# Design review: an antibody Fv against a Clostridium DUF1292 protein

The target is a DUF1292 domain-containing protein from Clostridium.

Target sequence: MGDYKIIQIIPNTKEIYSEYISEENGDFTLPIVCFALVEYDDGSRKVIPMDIDVDGTVGPKGSDFIGITNYKIGKL

Starting Fv, numbered sequentially along each chain: VH: EVQLVQSGAEVKKPGESLRISCKGSGYDFELSNMEWVRQMPGKGLEWMGDILVLLLFTNYSPSFQGHVTISADKSISTAYLQWSSLKASDTAMYYCARPYYQPGTLGKYWGQGTLVTVSS VL: DIVMTQTPLSLPVTPGEPASISCKSSQSLYDSYRGKNLLTWYLQKPGQSPQLLIYWASRRASGVPDRFSGSGSGTDFTLKISRVEAEDVGVYYCQNEKGAHHTFGQGTKLEIK

Modelled complex:
Amino acid sequence: MGDYKIIQIIPNTKEIYSEYISEENGDFTLPIVCFALVEYDDGSRKVIPMDIDVDGTVGPKGSDFIGITNYKIGKL
Amino acid sequence: EVQLVQSGAEVKKPGESLRISCKGSGYDFELSNMEWVRQMPGKGLEWMGDILVLLLFTNYSPSFQGHVTISADKSISTAYLQWSSLKASDTAMYYCARPYYQPGTLGKYWGQGTLVTVSS
Amino acid sequence: DIVMTQTPLSLPVTPGEPASISCKSSQSLYDSYRGKNLLTWYLQKPGQSPQLLIYWASRRASGVPDRFSGSGSGTDFTLKISRVEAEDVGVYYCQNEKGAHHTFGQGTKLEIK
Repeated sequence: MGDYKIIQIIPNTKEIYSEYISEENGDFTLPIVCFALVEYDDGSRKVIPMDIDVDGTVGPKGSDFIGITNYKIGKL
Repeated sequence: EVQLVQSGAEVKKPGESLRISCKGSGYDFELSNMEWVRQMPGKGLEWMGDILVLLLFTNYSPSFQGHVTISADKSISTAYLQWSSLKASDTAMYYCARPYYQPGTLGKYWGQGTLVTVSS
Repeated sequence: DIVMTQTPLSLPVTPGEPASISCKSSQSLYDSYRGKNLLTWYLQKPGQSPQLLIYWASRRASGVPDRFSGSGSGTDFTLKISRVEAEDVGVYYCQNEKGAHHTFGQGTKLEIK
């Protein structure tokens, strides 16, 4: 199984954040802008959060992602 | 502290309906997933499915699709597993589980289990 | 679905000696977005709920003794116990968390000879 493909974008209407813990950046959050419905090669599906990084890049949860929160940590 | 407390043991007959519950506390229930795991007597763990509570999006193992229903009620921080018509082969221990986060580690909380016995 | 295969299924061990359990997946568990192998190990002691030992293939959960270590990547993973103690008796499971369906291995029963 390789990576998945995005088949649908689901709007986020809540003030929620992806939380990360990394050695380089410590504990921080990024805003969740939407969710993606993804499909794997075997036809199975999952919903994952999409956040926006400080440089404006929108993507699926990245390295060191640990969960979704309703609080903000660090700088956007 | 995070706790998952499951409903009590059940003794049922084939064909009866059943809903068991898993109440989460000590965290924001809506922002976490909840998984259900079956363990038949003397057997291994089987992943049944999960629910993304935030969107009420459910995902089922093919072995359980159409046989069970996973749901949640955000207002009382409770996830459910239910059968419309039990079979004797549904006799098992059922666990709920969720991931949790602490600084520097990722973990998993498990409920205490609900024993379901289905016999004539 | 990703099939998880554990070997051995039964592992009798003399206390104080090492133990090794293999878990192989039918597909890679490496998640390029997280940069981690999404393979988890559990111990279920007799009469208890499962407890987390290792996540991301190699990271020990809080409170797990350092005699437990996980290794491997892609499709091949190993749990090692450097010196087995009596309290380590139980069934060990690996779990895939890469796919949409988080499948378990069959379990490895560790027992004292």

All structures and binding outcomes here are computed predictions, untested by experiment.

## Round 1: heavy L55F, F57L and Y101M

These replacements bring a predicted loss in complex formation. In heavy CDR-H2, Phe55 reaches target Ile10 and Val47 as well as Phe35, but Leu57 only grazes Val47, where phenylalanine packed against both Leu37 and Val47. In CDR-H3, Met101 gives up tyrosine's packing against target Glu19 and Ile66. Heavy Asn59 also loses its hydrogen bond to the target Arg45 backbone. The losses probably outweigh the added packing, and the starting design remains the parent sequence.

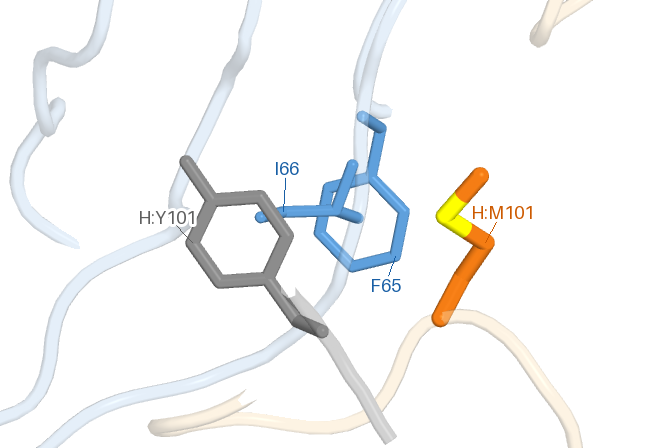
Heavy Y101M near target Phe65 and Ile66, with the old binder laid onto the new pose, the old side chain gray, the new one orange and target residues blue. Dashes in these pictures mark polar contacts in a single prediction; the discussion ignores those that don't recur across predictions.

## Round 2: light D31E and H101R

Predicted affinity following this pair turns out higher. In CDR-L1, Asp31 had no stable contact, and Glu31 sits near the like charge of target Asp3. In CDR-L3, Arg101 only brushes target Ser44, against which histidine packed. These contacts do not explain the gain. Both replacements enter the parent sequence.

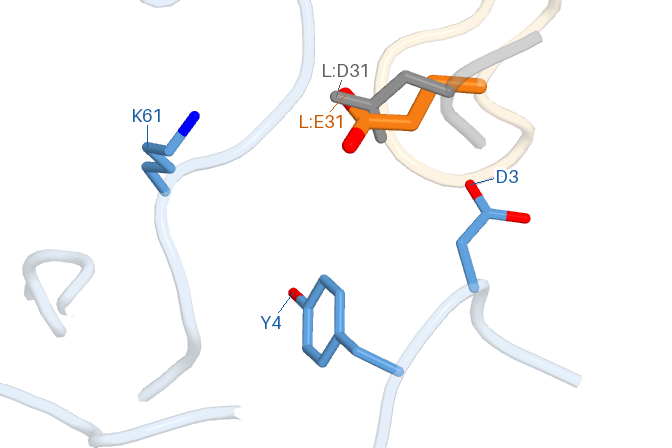
Light D31E with target Asp3, Tyr4 and Lys61.

## Round 3: heavy L31D and G104K, light K98Q

The short version for this trio: likely far worse binding. In the parent sequence, heavy Leu31 of CDR-H1 lies against target Ile16, Ile68, Thr69 and Asn70, heavy Gly104 grazes target Ile21, and light Lys98 forms a salt bridge with target Asp3. The variant cannot be placed reliably on the target, so its contacts are unknown. A carboxylate beside two isoleucines and the removal of a salt bridge are both plausible costs. Nothing is kept.

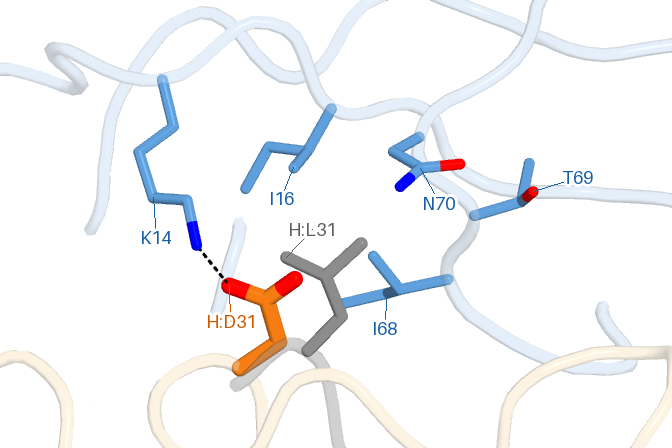
Heavy L31D with target Lys14, Ile16, Ile68, Thr69 and Asn70.

## Round 4: heavy L31F, light G99Q

This variant is modelled to bind more weakly than the parent sequence. Heavy Phe31 keeps target Ile16 and Asn70 and adds Lys14, but leaves Ile68 and Thr69. In CDR-L3, Gln99 rests against target Tyr40 in place of glycine's backbone hydrogen bond to Lys46, and light Lys98 stops packing against target Asp3. Either larger side chain may fit its site less well, and both are dropped.

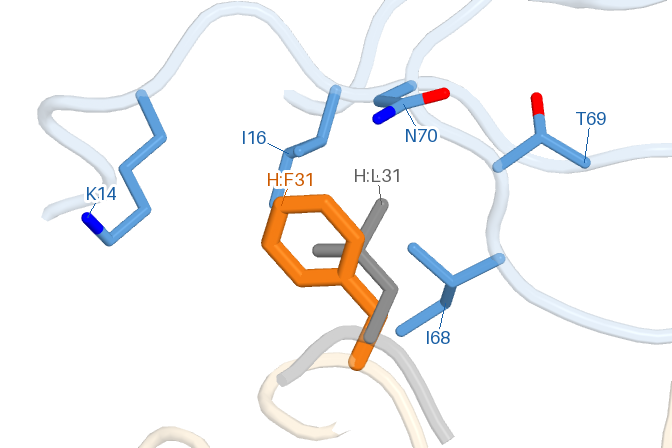
Heavy L31F among target Lys14, Ile16, Ile68, Thr69 and Asn70.

## Round 5: heavy N59K, light S32N and A100S

The computed consequence for complex formation is a large loss. Heavy Lys59 exchanges the hydrogen bond to the target Arg45 backbone for packing against Lys46, placing a positive side chain beside a basic stretch. Light Asn32 loses serine's faint contacts with target Met1 and Asp3. Light Ser100 gains firmer packing against target Tyr40 and a hydrogen bond to Ser44. The lysine is a reasonable suspect, though it is not tested alone, and the parent sequence stands.

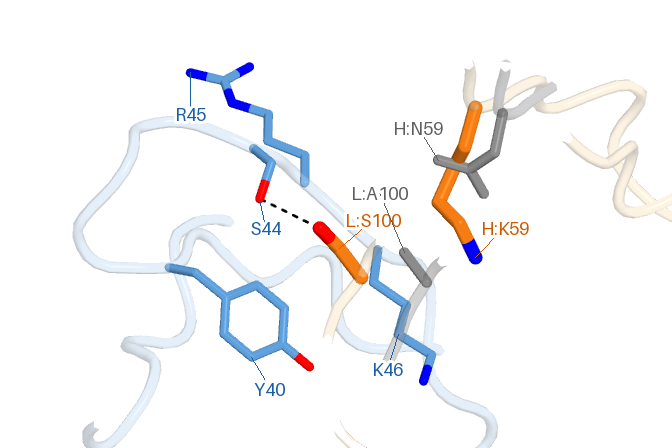
Light A100S and heavy N59K with target Tyr40, Ser44, Arg45 and Lys46.

## Round 6: light Y33D

Modelled affinity rises after this single replacement in CDR-L1. Light Tyr33 packed against target Pro60; Asp33 keeps that contact and both packs against and hydrogen-bonds to target Tyr4. Heavy Pro103 also gains packing against target Glu19. A carboxylate is a good hydrogen-bond acceptor, which may be why it suits this site better than the bulky ring. Y33D is carried forward.

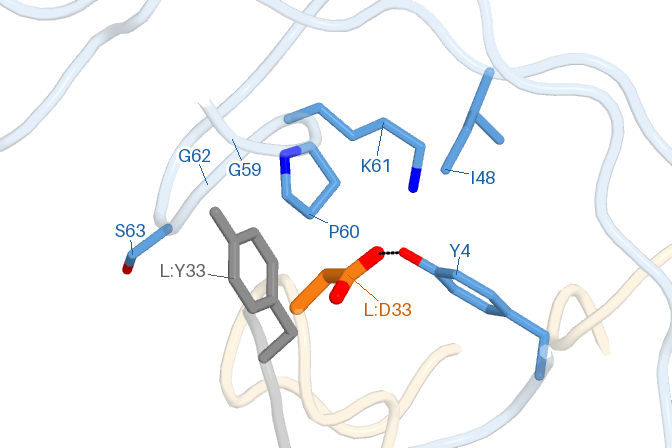
Light Y33D with surrounding target residues, including Tyr4, Pro60 and Ser63.

## Round 7: heavy L31S, light W56I

In short, this pair likely binds far worse. Heavy Ser31 only skims target Ile68 and Thr69, where leucine packed against both and Asn70. In CDR-L2, Trp56 lay against target Asp64, whereas Ile56 finds no lasting partner. The contact between heavy Pro103 and target Glu19 also disappears. Shrinking two nonpolar side chains probably leaves too little surface buried, and neither replacement is kept.

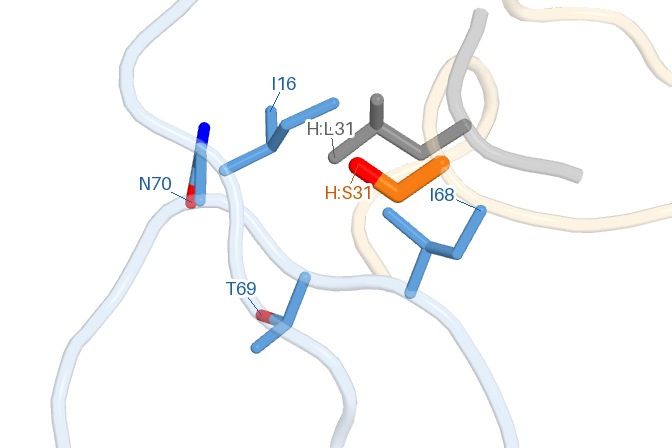
Heavy L31S beside target Ile16, Ile68, Thr69 and Asn70.

## Round 8: heavy L52W and L106D, light R101Q

Binding of this variant is predicted to be weaker than that of the parent sequence. In CDR-H2, Trp52 extends leucine's contact with target Val47 to Phe35, Ile48, Pro49 and Ile68. In CDR-H3, however, Asp106 loses leucine's packing against target Ile66. Light Gln101 touches target Asp42 and Ser44 as lightly as arginine did. The aspartate may mask a useful tryptophan, or the ring may crowd the site. All three are set aside.

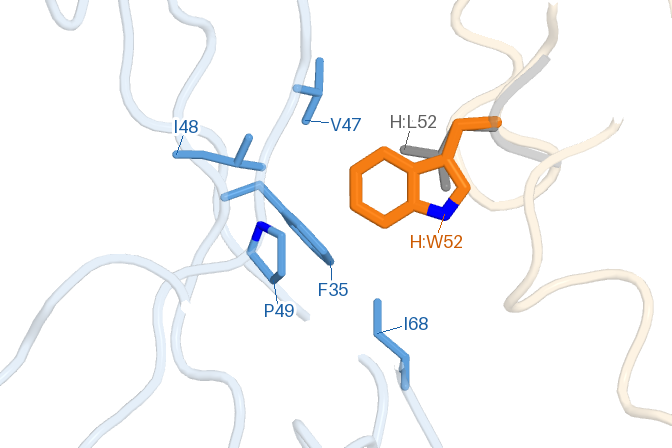
Heavy L52W with target Phe35, Val47, Ile48, Pro49 and Ile68.

## Round 9: heavy Y100Q, Y101R and T105S

These CDR-H3 replacements yield a predicted gain in complex formation. Heavy Tyr101 packed against target Ile66; Arg101 instead forms a salt bridge with Glu19, lies against Gly67 and hydrogen-bonds to the Ile68 backbone. Heavy Ser105 packs against target Phe65 and bonds to the Ile66 backbone, while heavy Gln100 grazes Ile66. Neither position had a stable contact before.

The unchanged heavy Gly104 now makes backbone-to-backbone hydrogen bonds with target Ser63 and Phe65. This close pairing appears to outweigh the contacts lost between heavy Pro103 and target Glu19, light Glu31 and target Lys61, and light Arg34 and target Ser63. The three replacements share the credit and join the parent sequence.

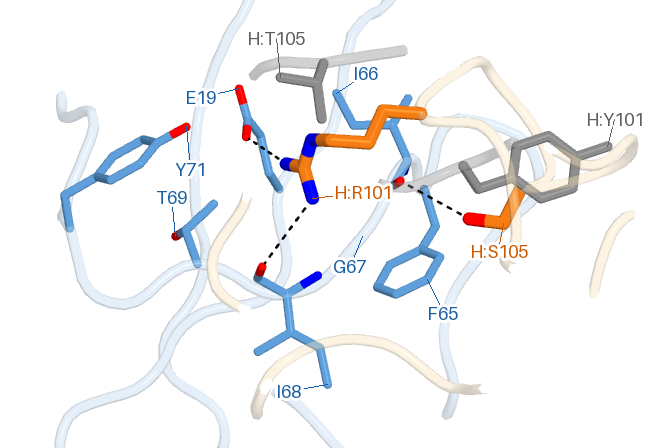
Heavy Y101R and T105S with target residues including Glu19, Phe65, Ile66, Gly67 and Ile68.

## Round 10: light E97T

Computed affinity following E97T turns out lower. Neither side chain at this CDR-L3 position holds a contact with the target. Even so, heavy Gly104 loses both backbone hydrogen bonds, and heavy Pro103 moves from target Ile66 to Ile21. The effect seems indirect, perhaps because light Glu97 helps position CDR-H3. The glutamate stays.

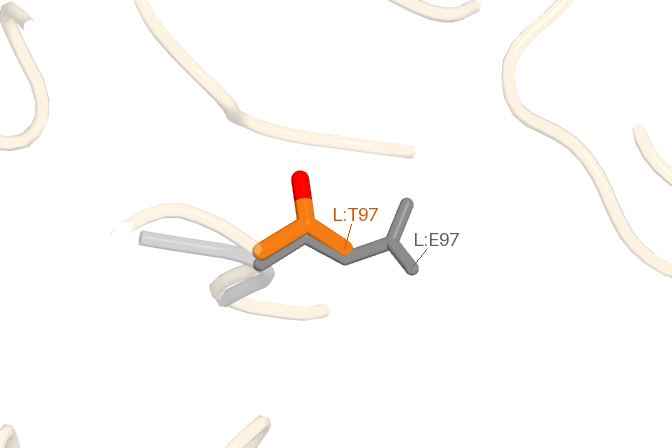
Light E97T, with no target residue near enough to be drawn.

## Round 11: light W56T and A100E

The brief verdict on this pair: likely much worse binding. In the parent sequence, light Trp56 rests against target Ser63 and light Ala100 against target Tyr40. No dependable model of the new complex emerges. Threonine offers much less surface than tryptophan, and glutamate could bring negative charge near target Asp42, but both explanations are conjecture. The pair is discarded.

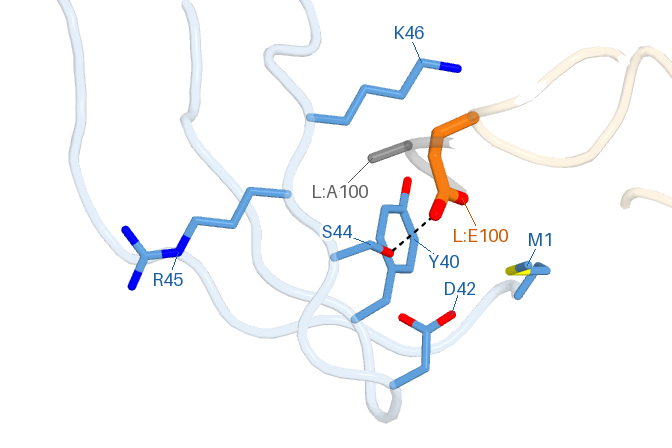
Light A100E with target residues including Tyr40, Asp42, Ser44 and Lys46.

## Round 12: heavy R101V, light H102D

This variant is expected to bind more weakly than the parent sequence. Heavy Val101 merely brushes target Ile66, giving up arginine's contacts with Glu19, Gly67 and Ile68, and heavy Gly104 loses its backbone bonds. Light Asp102 loses histidine's slight touch on target Lys46. New salt bridges from light Glu31 to target Lys61 and light Lys36 to target Asp64 apparently cannot compensate. Valine lacks arginine's reach and charge, which plausibly accounts for part of the loss. Neither replacement is retained.

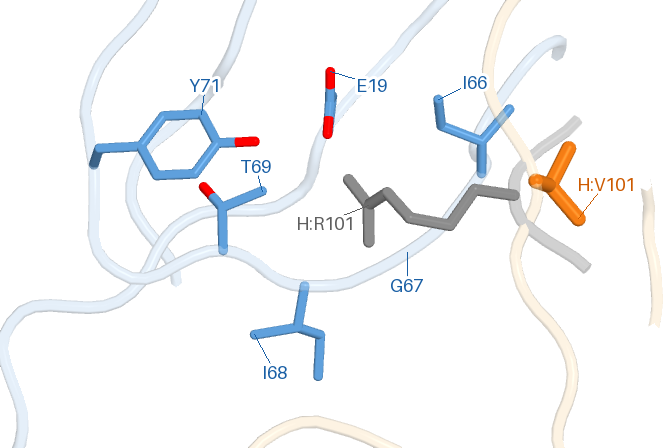
Heavy R101V with target residues including Glu19, Ile66, Gly67 and Ile68.

## Round 13: heavy E30W and Q100I

The pair makes essentially no difference to predicted complex formation. In CDR-H1, Trp30 trades a salt bridge with target Lys14 for packing against Lys14 and Ile16, while heavy Asp28 loses its hydrogen bond to target Asn70. Heavy Ile100 grazes target Ile66 just as glutamine did. Added nonpolar contact may roughly balance the lost polar bonds. The parent sequence is unchanged.

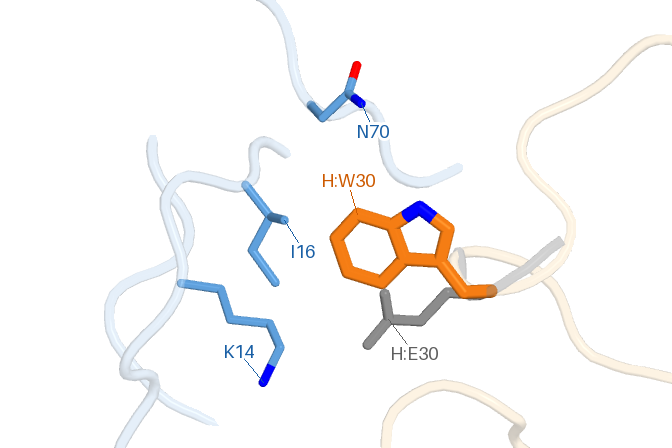
Heavy E30W beside target Lys14, Ile16 and Asn70.

## Round 14: light R34D and G99H

Predicted affinity falls with these replacements. Light Arg34 packed against target Ser63 near the like charge of Lys61, and Asp34 forms a salt bridge with that lysine. Light Asp33 and Lys36 also gain polar contacts. However, light His99 swaps the backbone bond to target Lys46 for packing against Tyr40, as glutamine did. Heavy Gly104 loses both backbone bonds, and heavy Ser105 leaves target Phe65. Better charge pairing seems insufficient to cover these losses, and the pair is dropped.

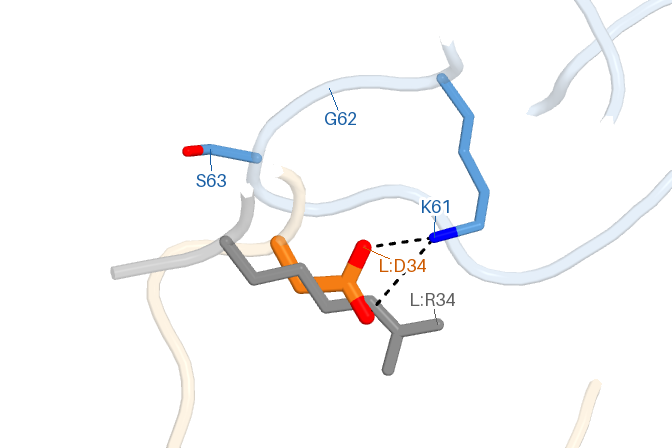
Light R34D with target Lys61, Gly62 and Ser63.

## Round 15: heavy Q102D, light D33Y

The short version here: likely worse binding. The restored light Tyr33 packs against target Tyr4 and Pro60 but lacks aspartate's hydrogen bond. Heavy Asp102 skims target Phe65 and Ile66 as glutamine did. Light Arg34 gains hydrogen bonds to target Ser63 and Phe65, while heavy Gly104 loses its bond to Ser63 and heavy Ser105 its bond to Ile66. The result agrees with round 6, although Q102D may contribute. Neither is adopted.

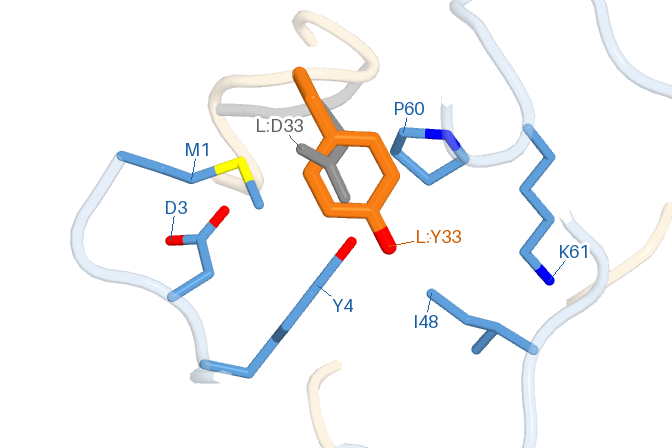
Light D33Y with target residues including Tyr4, Pro60 and Lys61.

## Round 16: heavy L55V, light Q27D and R101Y

Modelled binding for this variant is far weaker than for the parent sequence. Heavy Val55 still meets target Phe35, and light Tyr101 still meets target Ser44. Light Asp27 gains packing against target Met1, as heavy Leu54 does against target Ile16. The contacts offer no explanation for so large a drop, and the parent sequence stands.

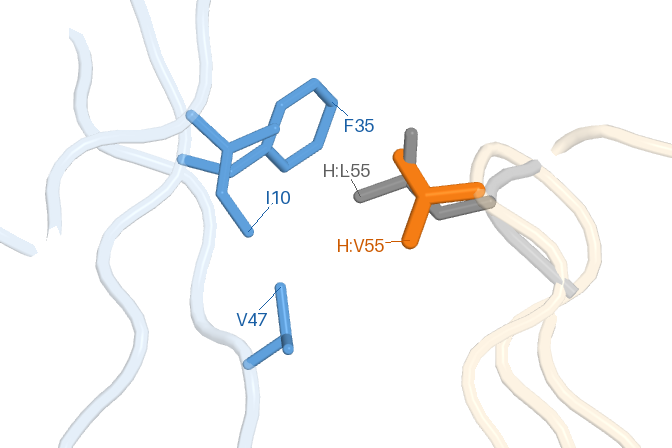
Heavy L55V with target Ile10, Phe35 and Val47.

## Round 17: heavy S105Y, light Q27T and S32N

For complex formation, the computed result is a loss. Heavy Tyr105 keeps neither of serine's contacts with target Phe65 and Ile66. Heavy Pro103 also leaves Ile66, and heavy Gly104 loses its bond to target Ser63. Light Thr27 makes no lasting contact, but light Asn32 hydrogen-bonds to target Asp3, and light Glu31 and Asp33 form salt bridges with target Lys61. The bulky tyrosine may unsettle CDR-H3 by more than these gains repay. None is carried forward.

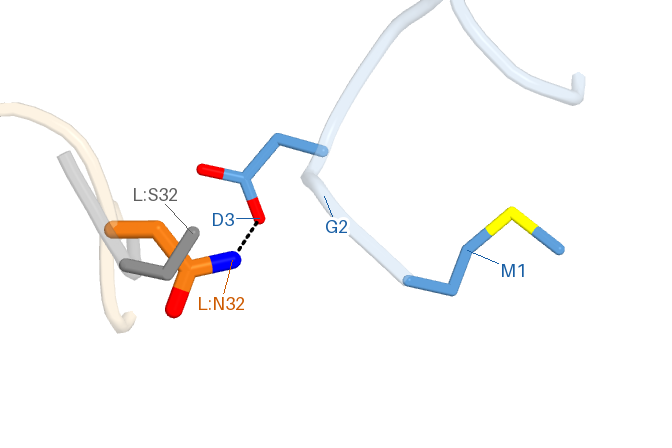
Light S32N with target Met1, Gly2 and Asp3.

## Round 18: heavy N59D, light R34Q

Affinity after this pair is predicted to be lower. Light Gln34 replaces arginine's like-charge approach to target Lys61 with a hydrogen bond, packs against Gly62 and bonds through its backbone to Ser63. Heavy Asp59 loses the bond to the target Arg45 backbone, possibly because aspartate lacks asparagine's amide donor. Heavy Pro103 leaves target Ile66, and light Asp1 loses its bond to target Asp42. The pair is not kept.

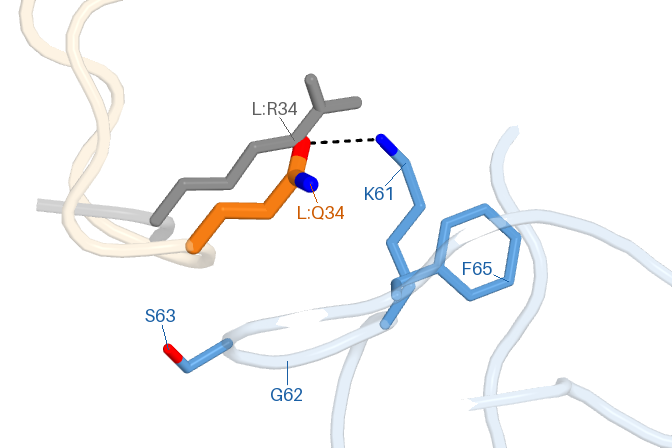
Light R34Q with target Lys61, Gly62, Ser63 and Phe65.

## The resulting design

The best design is the parent sequence set in round 9, carrying heavy Y100Q, Y101R and T105S with light D31E, Y33D and H101R. It is predicted to bind far better than the starting design, and its interface is modelled with confidence.

Final Fv: VH: EVQLVQSGAEVKKPGESLRISCKGSGYDFELSNMEWVRQMPGKGLEWMGDILVLLLFTNYSPSFQGHVTISADKSISTAYLQWSSLKASDTAMYYCARPQRQPGSLGKYWGQGTLVTVSS VL: DIVMTQTPLSLPVTPGEPASISCKSSQSLYESDRGKNLLTWYLQKPGQSPQLLIYWASRRASGVPDRFSGSGSGTDFTLKISRVEAEDVGVYYCQNEKGARHTFGQGTKLEIK

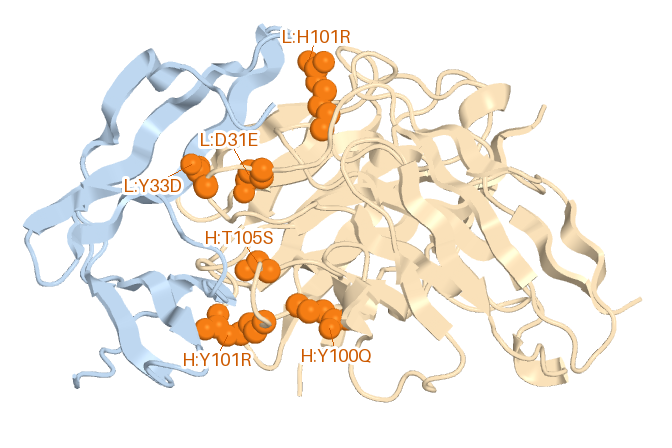
The whole final complex, with the target pale blue, the binder pale orange and side chains that differ from the start as orange spheres.

## What this target wants from a binder

The predictions favor a CDR-H3 that hydrogen-bonds along the target backbone from Ser63 to Ile68. That arrangement uses a long, positive arginine at heavy 101 to reach target Glu19, glycine at heavy 104 and a small, polar serine at heavy 105. It appears sensitive to indirect changes, so light Glu97 is worth preserving even without a target contact.

On the light chain, the clearest preference is aspartate over tyrosine at position 33, facing target Tyr4. Evidence from combined replacements also favors light Trp56 for its broad surface, Gly99 for its backbone bond to target Lys46, and a small Ala100 beside target Tyr40. Light Glu31 and Arg101 help as a pair, for unclear reasons.

On the heavy chain, similarly combined evidence favors the aliphatic Leu31 against target Ile68, Thr69 and Asn70, and the neutral amide of Asn59 at the target Arg45 backbone. Heavy Leu52, Leu54, Leu55 and Phe57 supply nonpolar cover for target Phe35, Leu37 and Val47. Heavy position 30 seems to accept either glutamate or tryptophan.

The predictions discourage shrinking or charging the nonpolar anchors, enlarging the small loop residues, and accepting new salt bridges or extra packing at the expense of the CDR-H3 backbone hydrogen bonds.